The target is the dockerin domain of endoglucanase D from Acetivibrio thermocellus. The site is a largely helical surface, where positively charged side chains lie among serines, threonines and exposed hydrophobic residues.

Target sequence: NEVLYGDVNDDGKVNSTDLTLLKRYVLKAVSTLPSSKAEKNADVNRDGRVNSSDVTILSRYLIRVIEKLPI

Starting minibinder, 81 residues: MKKVIRIALKIVDKMSDKLSTMGLIAISLRVDDAIEAEAKPDDQDEKILGFLRIIYKIEKLAVNGIVSKKTVKDVLKKYLN

The predicted pose of the binder on its target:
């Protein structure tokens, strides 16, 4: 029900595993994310797309340059 | 971390002279894969995030979303010394 922004693998956590999966998705190394919930969670700038800007934002969140998601 | 940097330098050598955001993501994914293949599970997260901090510094040097291969290599080499 709830959107957990950054939880790309839909495991209830936001960590480097999510970022690596998002990189694979954006670079088309995998064709789908694990669920429709994962797709909503991956859209961390809420622009309706899951692309390289979401990779940039999630990475900055994980290194604490960005304090909160979504942006 | 020095091993990760040496791997990254080898990856960058094979890329084009100018790198976009997608190019930097490609480098970082290949580095993630190398870390996952070689590092102990306890160390993987630290190394991935550590390299991510370096990518952040490289991104700040981009001009119009593009950074030269030379700039990327110069930044990476600082972490070997």
């Amino acid at each position: 029900n709830e959107v957990l922004y950054g939880d790309v693998n839909d495991d209830g956590k936001v960590n480097s595993t999510d970022l690596t999966l998002l990189k694979r998705y954006v670079l088309k190394a995998v064709s789908t994310l694990p669920s429709s919930k994962a797709e909503k969670n991956a859209d961390v700038n809420r622009d309706g797309r899951v692309n390289s800007s979401d990779v940039t934002i999630l990475s900055r969140y994980l290194i604490r340059v960005i304090e909160k998601l979504p942006i | 971390m020095k091993k990760v940097i040496r791997i990254a330098l080898k990856i960058v050598d094979k890329m084009s002279d100018k790198l976009s955001t997608m190019g930097l993501i490609a480098i970082s994914l290949r580095v993630d894969d190398a870390i996952e293949a070689e590092a102990k599970p306890d160390d993987q997260d630290e190394k991935i995030l550590g390299f991510l901090r370096i990518i952040y510094k490289i991104e700040k040097l981009a001009v119009n979303g593009i950074v030269s291969k030379k700039t990327v290599k110069d930044v990476l080499k600082k972490y070997l010394n």

The binder's helix 2 lies against target Lys23, Arg24 and Leu27, while its helix 3 reaches from target Ser16 to Arg60 and Ile63. Each mutant makes replacements in the reference, the best binder so far, which at first is the starting design. All structures and outcomes here are computed predictions, not laboratory measurements.

Problem: What is the predicted consequence of p.Glu36Leu/p.Arg53Lys for target engagement?

Solution: Probably little change, so the reference stays. On helix 2, Leu36 gives up the glutamate's salt bridge with target Arg24 and only grazes that residue. On helix 3, Lys53 rests against target Ile63 as the arginine does. The salt bridge appears dispensable in this setting.

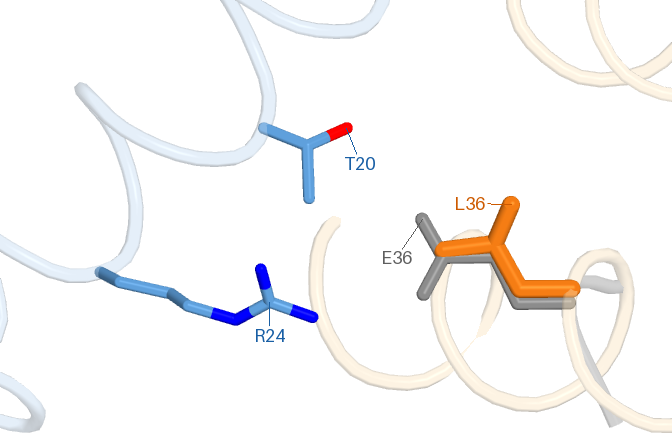
Binder p.Glu36Leu is shown with target Thr20 and Arg24, with the old side chain gray, the new one orange and target residues blue. Dashes in these pictures mark polar contacts in a single prediction; only those that persist from model to model count as bonds in the text.

Problem: Is binding worse or better with p.Asp45Asn/p.Leu52Asn?

Solution: Far better, as predicted, and this mutant becomes the reference. On helix 3, Leu52 lies against target Leu19, Ser59 and Ile63, whereas Asn52 hydrogen-bonds to target Lys23 and Ser59. Binder Asn45 keeps the hydrogen bond to target Ser16, adding packing and a backbone bond, and binder Leu49 now meets target Ser16 and Ile63. Satisfying polar groups plausibly helps, though neither replacement is tested alone.

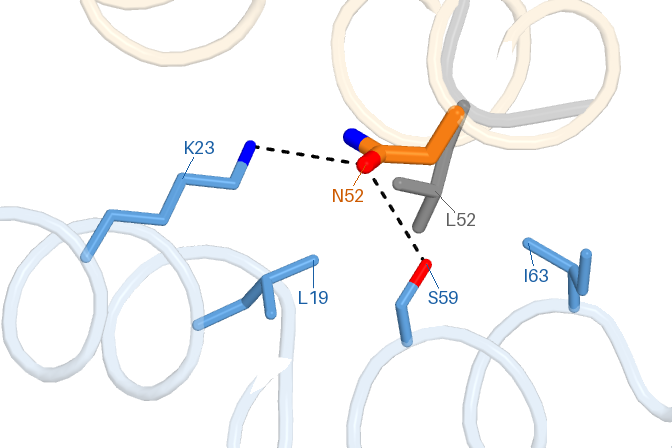
Binder p.Leu52Asn is shown with target Leu19, Lys23, Ser59 and Ile63.

Problem: Does p.Leu29Asp/p.Asn45Ser/p.Asn52Tyr undermine what the reference does well?

Solution: Yes, predicted binding is far worse, and the reference stands. The mutant cannot be placed reliably, so its contacts are unknown. Aspartate may be a poor substitute for helix 2's Leu29, which lies across target Lys23, Arg24 and Leu27, and the other replacements put the asparagines' hydrogen bonds at risk.

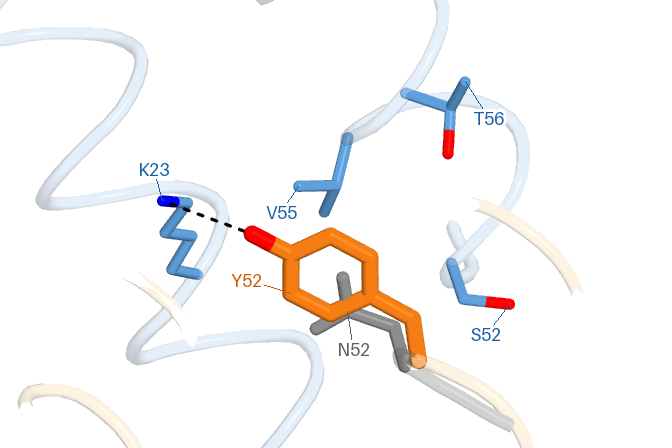
Binder p.Asn52Tyr is shown with target Lys23, Ser52, Val55 and Thr56, the old binder overlaid on the new pose.

Problem: Would you expect p.Gln44Lys/p.Tyr79Glu to loosen the binder's hold?

Solution: No, the modelled hold is about the same, and neither replacement is kept. Binder positions 44, on helix 3, and 79, on helix 4, have no lasting target contact before or after.

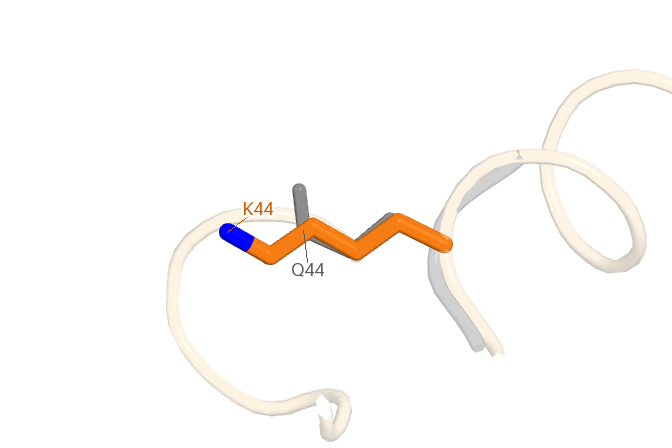
Binder p.Gln44Lys is shown with no target residue close enough to draw.

Problem: Would the p.Glu36Ser/p.Tyr56Trp mutant hurt the binder's grip?

Solution: Yes, it is predicted to weaken binding greatly and is discarded. In the reference, Glu36 pairs with target Arg24, and Tyr56 on helix 3 covers target Arg60, Ile63 and Val65. The mutant's placement is uncertain. Since losing Glu36 is tolerated earlier, the bulkier tryptophan is the likelier cause, though serine cannot be excluded.

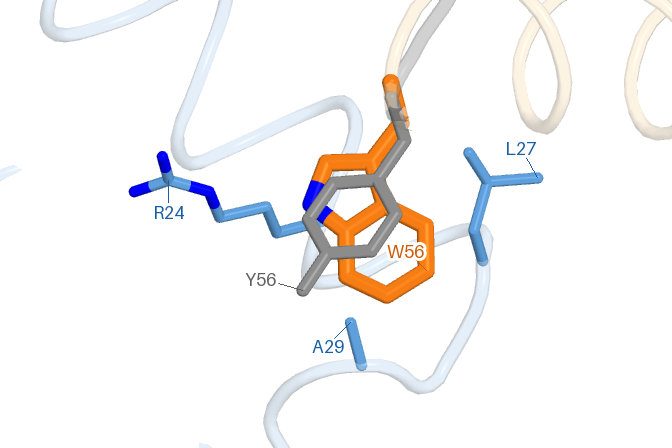
Binder p.Tyr56Trp is shown with target Arg24, Leu27 and Ala29, the old binder overlaid on the new pose.

Problem: Is p.Gln44Lys/p.Asn45Asp/p.Asn52Glu worse at binding than the reference?

Solution: No, it is predicted to be better and becomes the reference. Binder Glu52 keeps the hydrogen bond to target Ser59, forms a salt bridge with target Lys23 and leans on target Leu19. Binder Lys44 now hydrogen-bonds to target Thr17, while Asp45 retains a bond to target Ser16 with less contact overall. Glutamate's reach and charge seem well suited here, but the gain belongs to the combination.

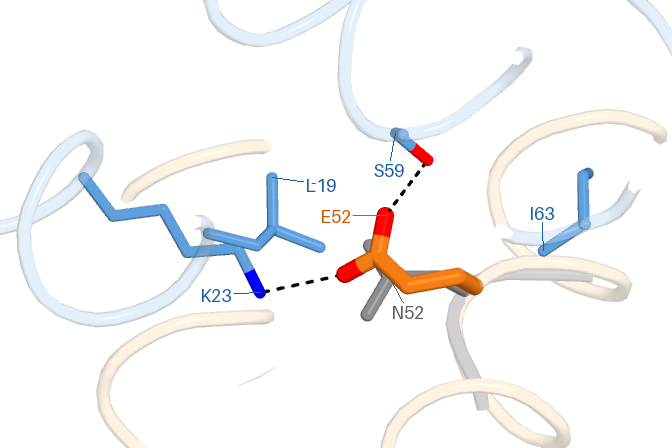
Binder p.Asn52Glu is shown with target Leu19, Lys23, Ser59 and Ile63.

Problem: What is the predicted consequence of p.Ile25Val/p.Ser28Lys/p.Tyr56Ile for target engagement?

Solution: Probably much weaker engagement, so the reference stays. On helix 2, the shorter Val25 loses touch with target Ser52, and Lys28 trades serine's hydrogen bond to target Lys23 for contact between like-charged residues. Binder Ile56 no longer reaches target Val65. Binder Met22 also leaves target Val26, and binder Lys44 loses target Thr17. Thinner packing and repulsion may both contribute.

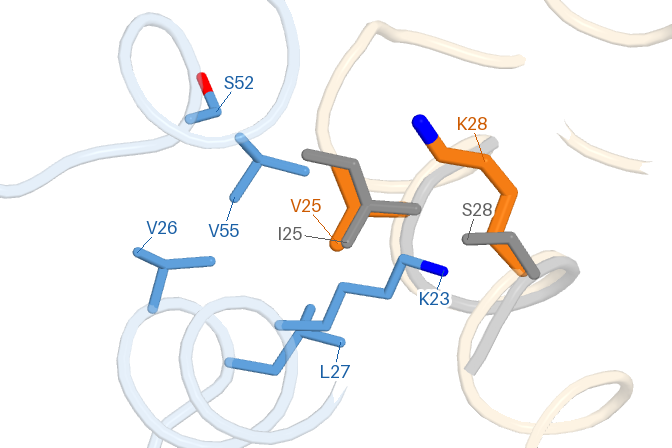
Binder p.Ile25Val/p.Ser28Lys is shown with target Lys23, Val26, Leu27, Ser52 and Val55.

Problem: Is binding worse or better with p.Ile25Leu/p.Leu49Tyr?

Solution: Neither; predicted binding is similar, and the reference remains. Binder Leu25 exchanges target Ser52 for Val26 while keeping target Lys23, Leu27 and Val55. On helix 3, Tyr49 loses target Ile63 but hydrogen-bonds to the backbone of target Ser16. Binder Met22 and Ala26 lose target Leu27. Gains and losses may cancel.

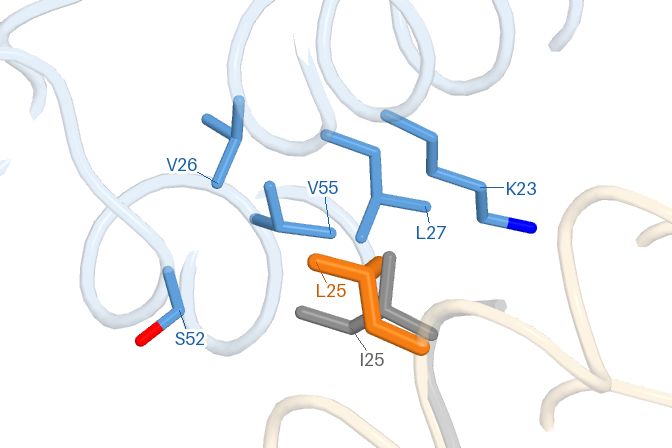
Binder p.Ile25Leu is shown with target Lys23, Val26, Leu27, Ser52 and Val55.

Problem: Does p.Lys44His/p.Glu59Ser undermine what the reference does well?

Solution: No, it builds on it slightly in the prediction and becomes the reference. Binder His44 drops the hydrogen bond to target Thr17, and Ser59, on the binder's helix 3, merely brushes target Arg60 where glutamate forms a salt bridge. These lost contacts do not explain the small gain.

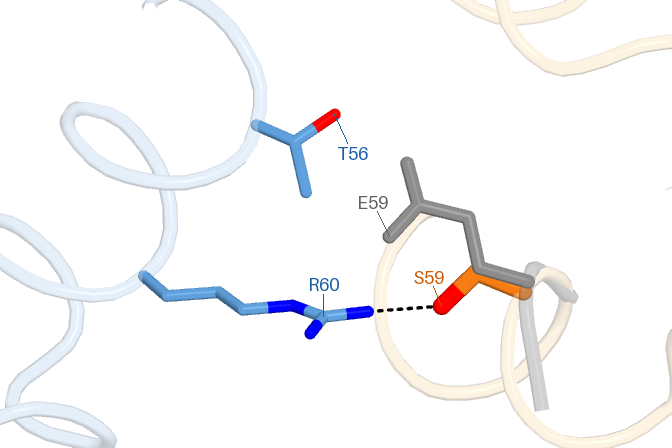
Binder p.Glu59Ser is shown with target Thr56 and Arg60.

Problem: Would you expect p.Thr21Glu/p.Glu46Ser to loosen the binder's hold?

Solution: No, the computed hold is essentially unchanged, and the reference stays. On helix 2, Glu21 hydrogen-bonds to target Ser52 and Thr56, which threonine scarcely reaches. Position 46 on helix 3 makes no stable contact either way. Extra hydrogen bonds need not pay, perhaps because these groups already bond well to water.

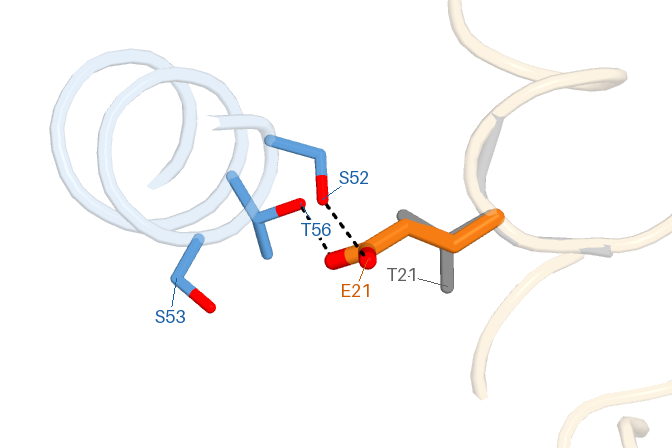
Binder p.Thr21Glu is shown with target Ser52, Ser53 and Thr56.

Problem: Would the p.Ile25Gln/p.Glu36Trp mutant hurt the binder's grip?

Solution: Yes, it is expected to weaken binding and is set aside. Binder Gln25 gains hydrogen bonds to target Ser52 and Thr56 but loses packing against target Lys23 and Leu27. Binder Trp36 swaps the salt bridge with target Arg24 for a hydrogen bond to target Thr20. Binder Met22, Ala26 and Asp32 also lose some packing, suggesting that helix 2 sits less snugly.

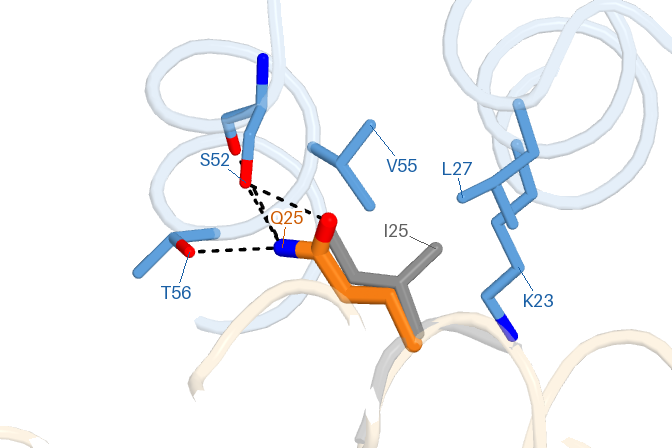
Binder p.Ile25Gln is shown with target Lys23, Leu27, Ser52, Val55 and Thr56.

Problem: Is p.Lys18Glu/p.His44Lys worse at binding than the reference?

Solution: No, it is predicted to be roughly equivalent and is not adopted. Binder position 18, in a loop, has no persistent target contact with either charge. Binder Lys44 regains its hydrogen bond to target Thr17, while binder Asp45 trades its backbone bond with target Ser16 for packing. The restored bond seems to bring little net benefit.

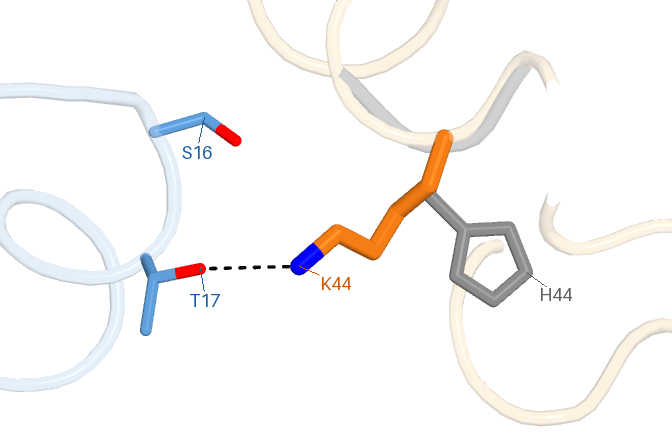
Binder p.His44Lys is shown with target Ser16 and Thr17.

Problem: What is the predicted consequence of p.Met22Asn/p.Glu52Asp for target engagement?

Solution: Probably much weaker engagement, leaving the reference in place. Binder Asp52 keeps the bonds to target Lys23 and Ser59 but no longer touches target Leu19. On helix 2, Asn22 loses target Val26, Ala26 loses target Leu27, and Asp32 loses its packing against target Lys23. Preserving charge apparently cannot make up for the combined loss of packing.

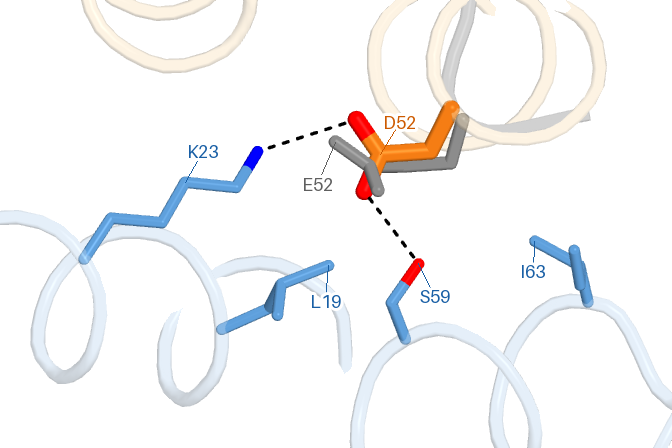
Binder p.Glu52Asp is shown with target Leu19, Lys23, Ser59 and Ile63.

Problem: Is binding worse or better with p.Leu29Gln/p.Asp45Gln/p.Glu52Asp?

Solution: Far worse in the prediction, so the reference holds. Binder Gln29 keeps leucine's partners, and Gln45 keeps the bonds to target Ser16 and adds packing. Binder Asp52 again misses target Leu19, and binder Ala26 and Asp32 lose the same packing as before. The repetition points toward the shortened acid, although it is never tested alone.

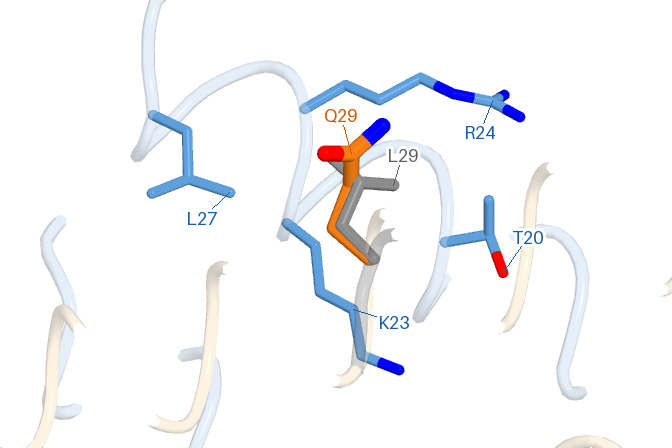
Binder p.Leu29Gln is shown with target Thr20, Lys23, Arg24 and Leu27.

Problem: Does p.Ala26Tyr/p.Asp32Thr/p.Glu52Val undermine what the reference does well?

Solution: Yes, predicted binding falls sharply, and the mutant is dropped. No dependable pose emerges. The replacements remove the acids that pair with target Lys23, including Asp32 with its hydrogen bond to target Thr20, and put a large ring where alanine meets target Leu27. Lost charge pairing and crowding are both plausible causes.

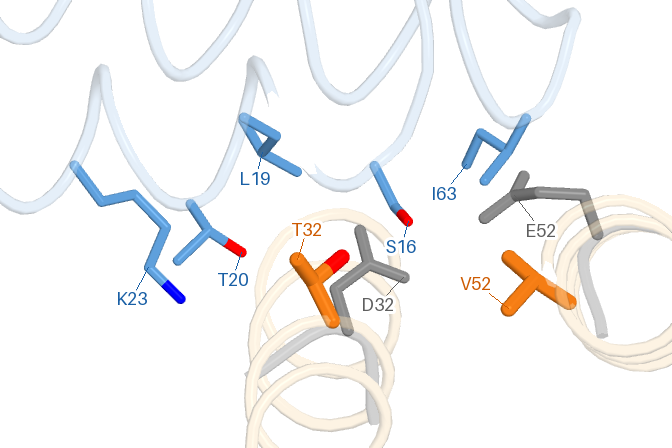
Binder p.Asp32Thr/p.Glu52Val is shown with target Ser16, Leu19, Thr20, Lys23 and Ile63, the old binder overlaid on the new pose.

The best design overall differs from the start by p.Gln44His/p.Leu52Glu/p.Glu59Ser. It is predicted to bind far better than the start, and its interface is modelled with confidence.

Final sequence: MKKVIRIALKIVDKMSDKLSTMGLIAISLRVDDAIEAEAKPDDHDEKILGFERIIYKISKLAVNGIVSKKTVKDVLKKYLN

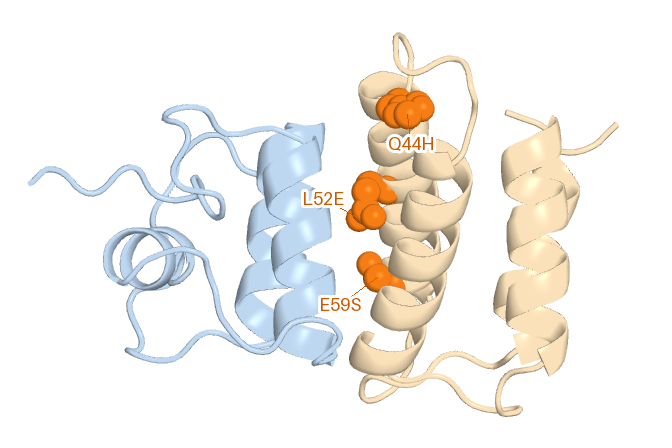
The final complex is shown with the target pale blue, the binder pale orange and side chains that differ from the start as orange spheres.

The predictions favor a binder that surrounds target Lys23 with polar partners: Ser28, Asp32 and a glutamate at 52 that also reaches target Leu19 and Ser59. Beside these, they favor nonpolar packing around target Leu27 from binder Met22, Ala26, Leu29 and isoleucine or leucine at 25. On helix 3, the favored designs have aspartate or asparagine at 45 bonding to target Ser16, leucine or tyrosine at 49, and Tyr56 across target Arg60, Ile63 and Val65. Binder positions 18, 21, 44, 46, 53, 59 and 79 tolerate the changes tried.

What to avoid is inferred from combined replacements. In the binder, the predictions disfavor aspartate, valine or tyrosine at 52, valine or glutamine at 25, polar residues at 22 or 29, bulk at 26, lysine at 28, and the loss of Asp32 or Tyr56.